Designing a minibinder against a Methylobacterium plasmid stabilization protein

The surface to be covered lies on a plasmid stabilization protein from Methylobacterium. It spans helices and a neighbouring strand, and mixes hydrophobic side chains with acidic and basic ones. The binder has 80 residues and meets this surface with two helices and the loop between them.

Target sequence: MAKLEVALQAQAIADLEALYDHIAQDSPDRAIAFIRRIRERCERLSEMPRAGRTRDDLRIGLRLVAFERRVVIAYALREDRLDILRVLYRGRDVEALLSEAEGDP

Starting binder: EEDIEGMSRAELEELLRKLERRVRILATFVMPMIEAAIRFIHHHGHHHHHHYRGFNPEQVELYFRSIRRAREVMRRLRRQ

The predicted pose of the binder on its target:
Amino acid sequence: MAKLEVALQAQAIADLEALYDHIAQDSPDRAIAFIRRIRERCERLSEMPRAGRTRDDLRIGLRLVAFERRVVIAYALREDRLDILRVLYRGRDVEALLSEAEGDP
Amino acid sequence: EEDIEGMSRAELEELLRKLERRVRILATFVMPMIEAAIRFIHHHGHHHHHHYRGFNPEQVELYFRSIRRAREVMRRLRRQ
């Protein structure tokens, strides 16, 4: 087994849906191709899970990786799995969205 | 569950569009892992292993549940 299991959190799925909608206004084909490239990045993260920049100051265990300058993938590395927490589009207030919230999923 | 029997046609069509979009997105993440697992079992396995590498079973279950729900909505639309 060469890679960690990847889990998309509900918020990450909703983020991907919003990204799809934004791009699909111009081209549904480009929208799904972009989603596919994000998936490929997530797969590379599962093989090199410590690649992302640590941001424990925002949330303990949080890591961030940029993707194509338009997207920040926020994830948490667990023992045997990589949790994709958010997939945030350019211009979003990443720090505000990712700040650790007590008991908040 | 959400009672689709009480939804208007417009509500059902919107729900179906959302479900179809979700299925397209989830398929991008889930289907390559399922395909890899099937190829592995076919090529190597007489041990009957169901490994979906890359994405966890919860995402696979959500994918199939979304498909089942889309089918329910389509059946309901056909009755109108």

All structures and outcomes here are computed from models of the interface, not measured. Each round makes substitutions in the incumbent, the best binder so far.

Problem 1. What does Arg24Tyr + Thr28Gln + Arg53Tyr + Phe55Asp do to the starting design?

Solution. Predicted affinity is far lower. In the starting binder, Arg24 hydrogen-bonds to target Tyr20, Thr28 rests on target Ile35, and Phe55 lies against target Val6 and Arg39, while Arg53 only grazes the target. The variant cannot be placed reliably, so it is only an inference that losing these contacts does the harm.

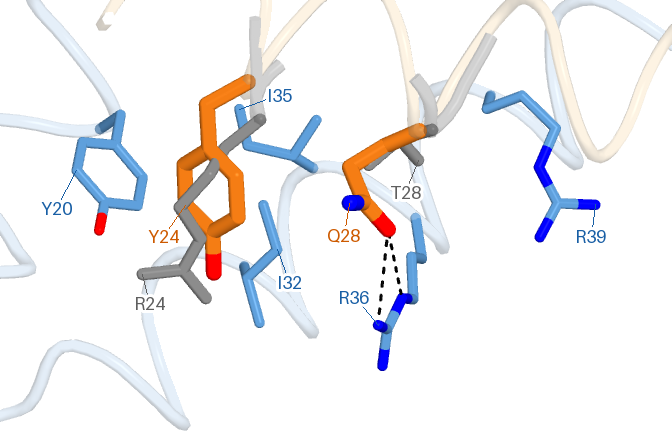
Thr28Gln and Arg24Tyr, with old side chains in gray and new ones in orange, beside target Tyr20, Ile32 and Ile35 in blue. Here and below, any dashes link polar atoms that lie close in one sampled model; some don't hold up in repeat predictions, and the text doesn't count them.

Problem 2. How does Arg22Lys + Arg24Phe + Phe29Leu + Phe55Tyr fare?

Solution. It ranks far lower, with no dependable bound model. Binder Arg22 originally forms a salt bridge with target Glu17, and binder Phe29 sits among target Leu8, Leu16 and Arg39. Lysine keeps the charge and leucine the hydrophobicity, but neither keeps the shape. Any of the four substitutions could be responsible.

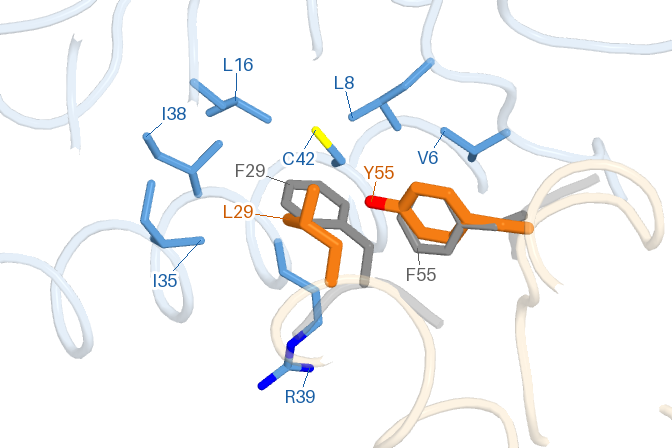
Phe29Leu and Phe55Tyr, with target Val6, Leu8, Leu16 and Arg39.

Problem 3. What follows from Thr28Val alone?

Solution. It is predicted to boost binding greatly, and this design becomes the incumbent. On the binder's first helix, threonine packed against target Ile35. Valine also reaches target Ile32, Arg36 and Arg39, and its backbone hydrogen-bonds to that last arginine. The two side chains are nearly the same size, but valine has a methyl in place of a hydroxyl. That probably suits a patch built from isoleucines and the carbon stems of arginines.

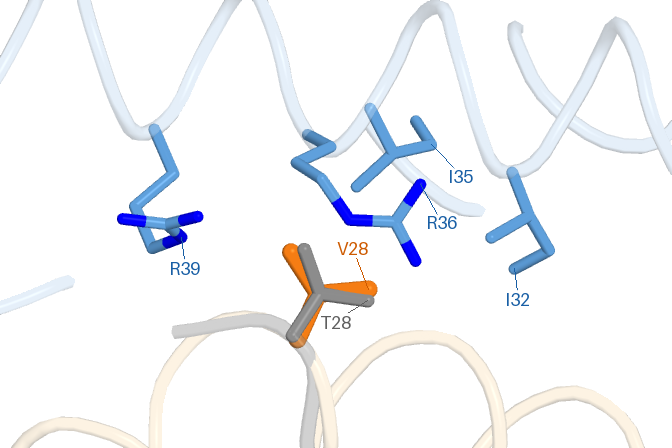
Thr28Val, with target Ile32, Ile35, Arg36 and Arg39.

Problem 4. Where does Arg21His + Ile25Tyr + Gly54Tyr + Gln59Met rank?

Solution. Far below the incumbent. Binder His21 still touches target Tyr20 but lacks arginine's salt bridge to target Asp21. Binder Tyr25 gains a hydrogen bond to target Glu17 while giving up target Leu16, and binder Leu26 parts from target Ile13. These losses seem to outweigh new packing by Tyr54 against target Glu5 and by Met59 against target Ile13.

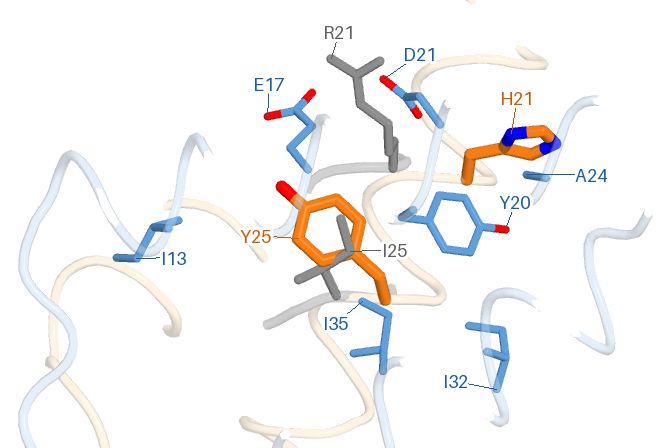
Ile25Tyr and Arg21His, with target Glu17, Tyr20 and Asp21.

Problem 5. What should we expect of Arg22Tyr + Val28Phe + Phe29Ile + Gly54Tyr?

Solution. The set is expected to hurt badly, and no trustworthy complex emerges. It removes the charge that pairs with target Glu17 and reshapes both binder residues lying against target Ile35 and Arg39. A ring may be too large where valine fits, and isoleucine too short to replace a ring.

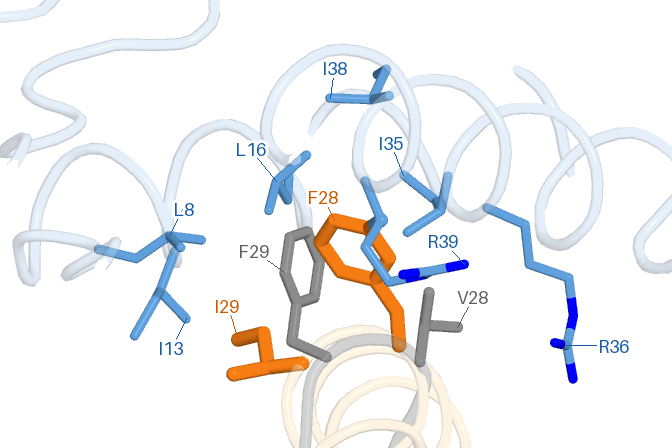
Val28Phe and Phe29Ile, with target Leu8, Leu16, Ile35 and Arg39.

Problem 6. What is the effect of Phe29Pro?

Solution. Predicted affinity falls steeply. The binder's phenylalanine touched target Leu8, Leu16, Ile35 and Arg39, linking the strand and helices. Proline cannot span that space, and it lacks the backbone hydrogen that a helix uses for bonding. With no reliable placement to inspect, lost packing and a distorted helix are both plausible causes.

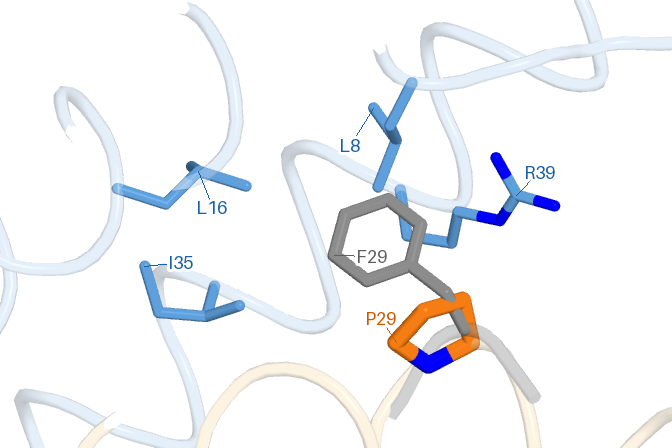
Phe29Pro, with target Leu8, Leu16, Ile35 and Arg39.

Problem 7. How does Arg22Glu + Arg24Val + Phe55Tyr + Leu62Lys compare with the incumbent?

Solution. It ranks much lower, and its position on the target is uncertain. Binder Glu22 puts a negative charge where arginine paired with target Glu17, which suggests repulsion, and binder Val24 may fall short of target Ile32. The binder's Phe55 and Leu62 had only marginal contacts to lose.

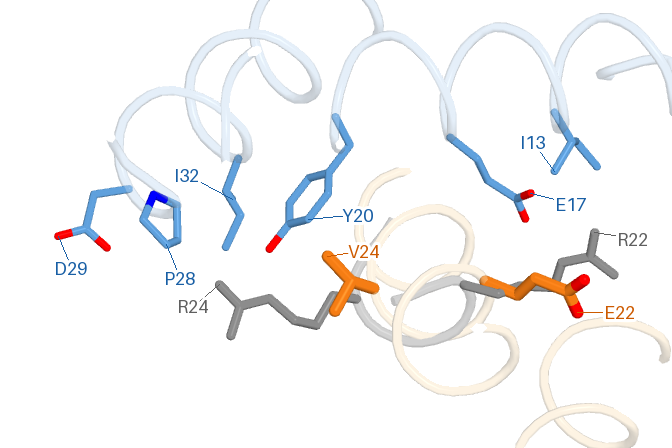
Arg24Val and Arg22Glu, with target Glu17, Tyr20 and Ile32.

Problem 8. What happens with Phe55Pro + Asn56Val + Gln59Met?

Solution. Predicted affinity is higher, and all three substitutions, near the start of the second helix, are carried forward. Binder Met59 stays against target Leu8 but loses glutamine's hydrogen bond to that residue's backbone. Binder Asn56 had packed against target Glu5 and Ala7, whereas neither Val56 nor Pro55 holds a lasting contact. The contacts do not explain the gain. Gln59Met also appeared in round 4, a reminder that a group's result says little about each member.

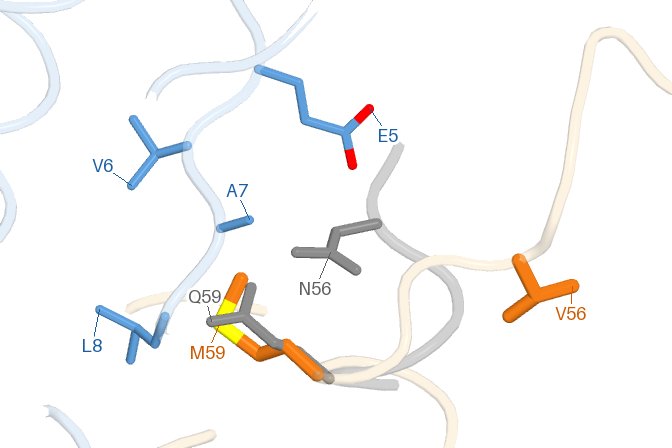
Gln59Met and Asn56Val, with target Glu5, Ala7 and Leu8.

Problem 9. What does Arg24Met do?

Solution. Predicted affinity is about the same, so the incumbent keeps Arg24. Methionine preserves the packing against target Tyr20 and Ile32 but drops the hydrogen bond to the tyrosine, while binder Arg17 gains a salt bridge to target Asp21. Either the hydrogen bond matters little, or the new pairing may offset its loss.

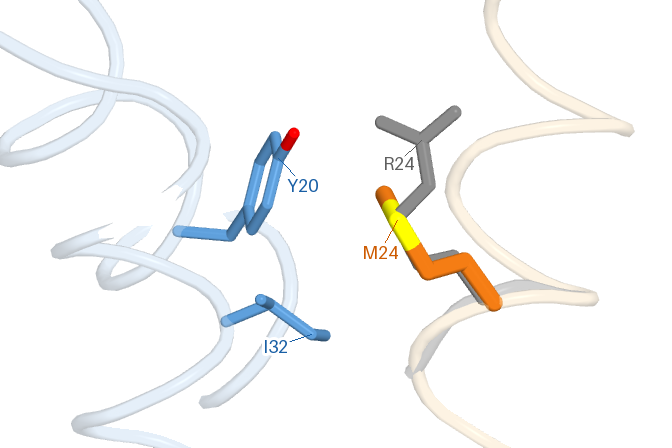
Arg24Met, with target Tyr20 and Ile32.

Problem 10. How does the design respond to Arg24Tyr + Ile25Lys + Val28Trp + Phe29Asp?

Solution. These are predicted to diminish binding severely, and they leave no credible bound arrangement. Binder Ile25 and Phe29 both covered target Leu16, and both become charged. Burying charge against a leucine is generally costly, and tryptophan may also crowd the site that valine occupied.

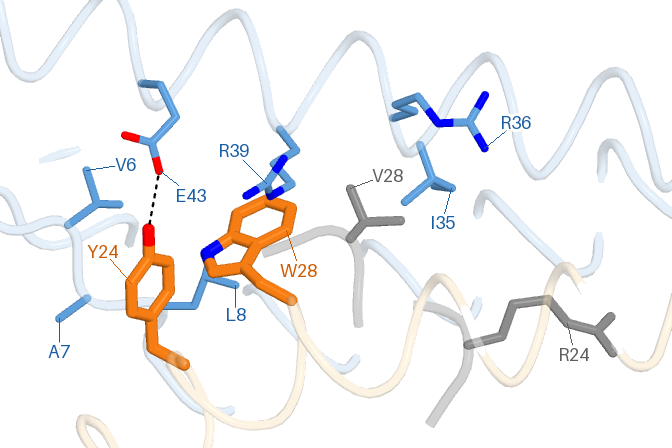
Val28Trp and Arg24Tyr, with target Ile35, Arg36 and Arg39.

Problem 11. What comes of Arg21Tyr + Arg22Asn + Met59Phe?

Solution. The variant ranks far lower and cannot be positioned with confidence. The two binder arginines formed salt bridges with target Asp21 and Glu17, which neutral side chains cannot do. That is a likely cost, though replacing flexible methionine with a rigid ring beside target Leu8 may add to it.

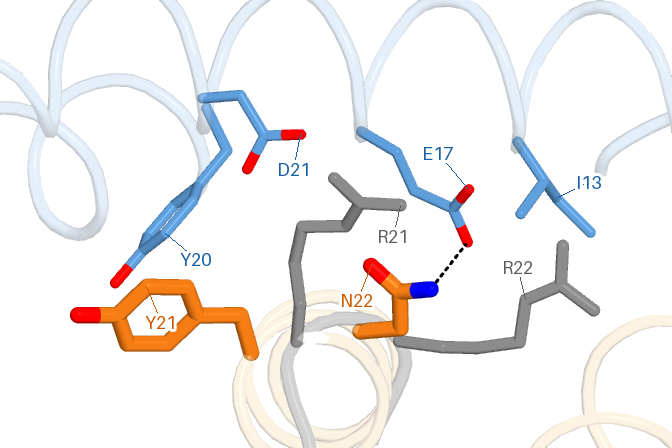
Arg21Tyr and Arg22Asn, with target Glu17, Tyr20 and Asp21.

Problem 12. And what of Leu26Gly?

Solution. It is expected to hurt a great deal. Binder Leu26 rested against target Ile13. Glycine makes no stable contact, and the binder shifts on the target. The leucine probably helps set the first helix in place, and glycine's flexibility may also weaken the helix itself.

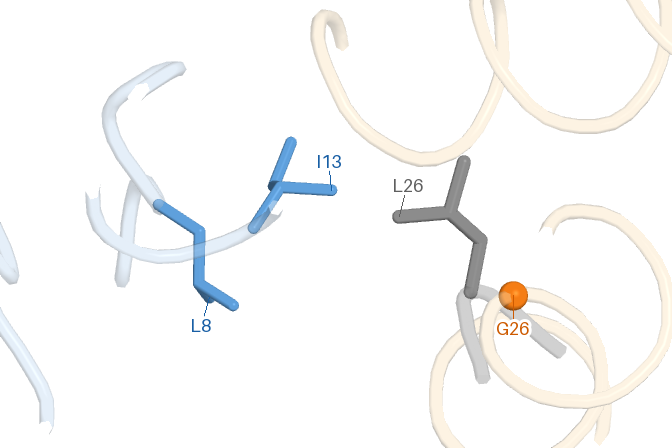
Leu26Gly, with target Leu8 and Ile13.

Problem 13. Where does Ile25Val + Met33Gln + Tyr52Phe stand?

Solution. It ranks about level with the incumbent and is not adopted. Binder Val25 keeps target Leu16 and Tyr20 but no longer reaches target Glu17. Binder position 33 trades packing against target Glu5 for a hydrogen bond to the backbone of target Val6, and Phe52 in the binder's loop finds no steady partner. Small gains and losses may cancel.

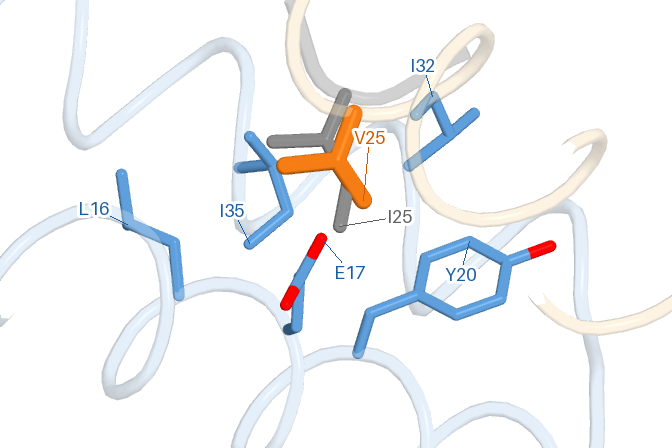
Ile25Val, with target Leu16, Glu17 and Tyr20.

Problem 14. What results from Ile25Val + Phe29Trp + Arg76Glu?

Solution. Predicted affinity is lower. Binder Trp29 retains phenylalanine's partners and adds target Cys42, but binder Val25 now touches only target Tyr20. Position 76 has no lasting contact before or after. Since valine reached target Leu16 in the previous round, the larger ring may be nudging it away, although this round does not isolate that effect.

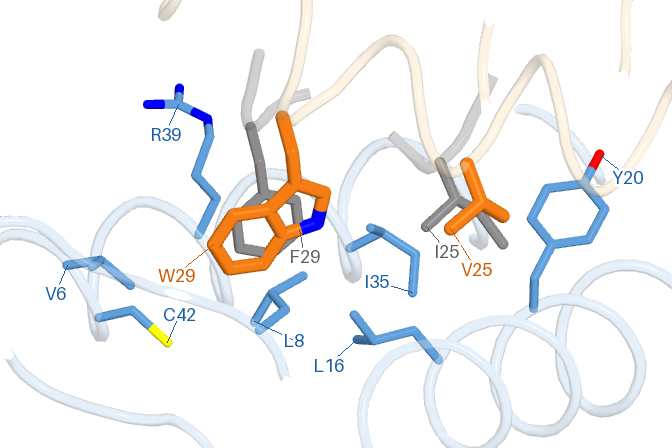
Phe29Trp and Ile25Val, with target Leu8, Leu16, Tyr20 and Cys42.

Problem 15. How does Phe40His fare?

Solution. Predicted binding is essentially unchanged, and the incumbent stays. Neither side chain at this position in the binder's first helix holds a contact with the target, which is probably why the exchange matters so little.

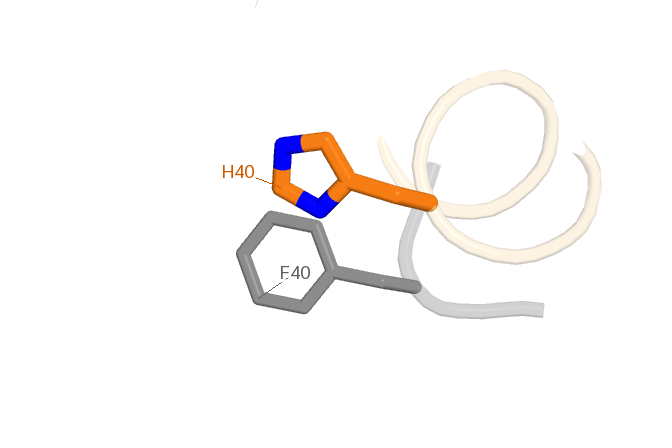
Phe40His, with no target residue near enough to be drawn.

Problem 16. What should we expect of His50Leu + Tyr52Phe + Pro57Lys + Ile67Lys?

Solution. The set is expected to help, and all four join the incumbent. They lie in the loop and second helix, and only Phe52 so much as brushes the target, at its Glu5. Elsewhere, binder Pro55 now meets target Arg81 and binder Met59 adds target Ala7, while Val28 loses its backbone hydrogen bond to target Arg39. The benefit may be indirect, through a resettling of the loop and helix, and no single substitution can claim it.

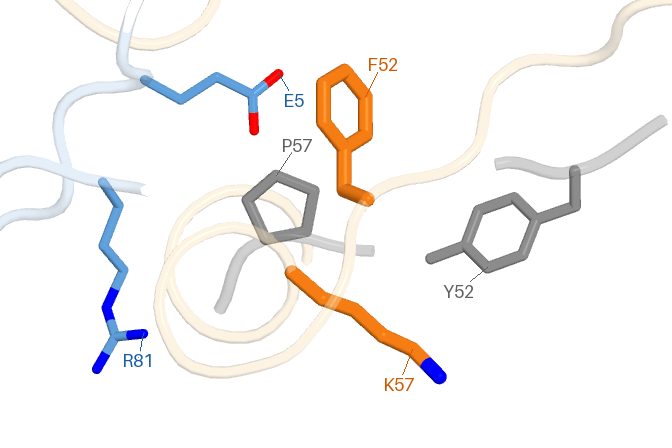
Pro57Lys and Tyr52Phe, with target Glu5 and Arg81.

Problem 17. What is the effect of Met59Trp?

Solution. It is predicted to diminish binding sharply, so methionine stays. Tryptophan touches the same target residues, Ala7 and Leu8, and binder Val28 even regains its hydrogen bond to target Arg39. The contacts do not account for the drop. Perhaps a bulky, rigid ring fits the strand less comfortably than a flexible chain.

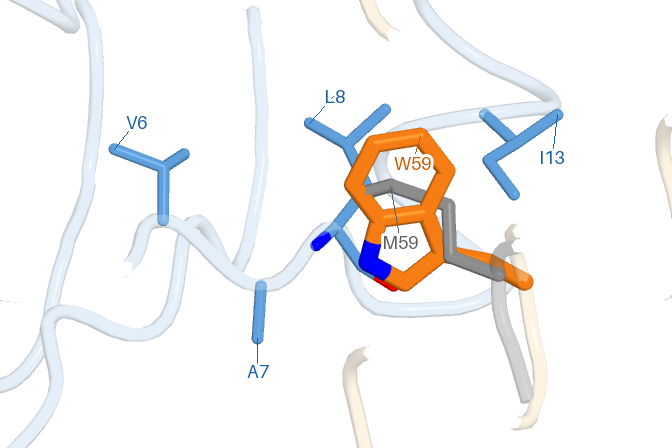
Met59Trp, with target Val6, Ala7, Leu8 and Ile13.

The best design overall comes from round 16. It ranks far above the start, has a confidently predicted interface, and carries Thr28Val + His50Leu + Tyr52Phe + Phe55Pro + Asn56Val + Pro57Lys + Gln59Met + Ile67Lys.

Final binder: EEDIEGMSRAELEELLRKLERRVRILAVFVMPMIEAAIRFIHHHGHHHHLHFRGPVKEMVELYFRSKRRAREVMRRLRRQ

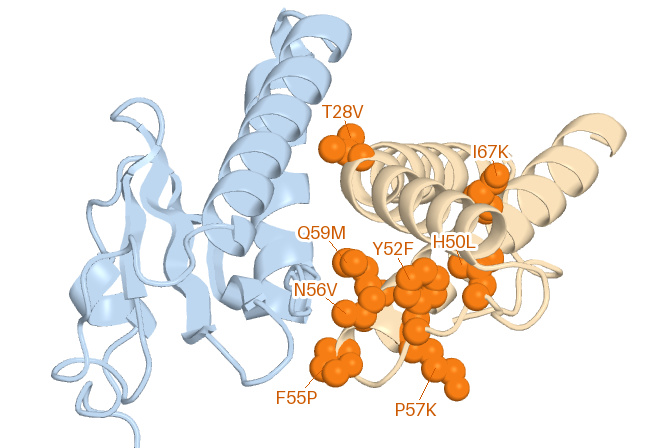
The whole final complex, with the target in pale blue, the binder in pale orange, and side chains that differ from the start as orange spheres.

What, then, does this target want? The predictions favor a binder helix with a closely fitted hydrophobic face. The clearest evidence, from single substitutions, supports a compact valine at 28 against target Ile32, Ile35, Arg36 and Arg39, a phenylalanine at 29 against target Leu8 and Leu16, and a leucine at 26 against target Ile13. Binder position 25 appears to suit a branched aliphatic residue, while 24 accepts either arginine or methionine along target Tyr20 and Ile32.

Beside that face, the predictions favor keeping binder Arg21 and Arg22 opposite target Glu17 and Asp21, though these were changed only in groups. At the target's strand they favor a flexible methionine at binder position 59 over tryptophan, in a design where binder Pro55 lies against target Arg81. They argue against proline at 29 and glycine at 26 and, less directly, against charges at 25 and 29, large rings at 28, and an acid at 22.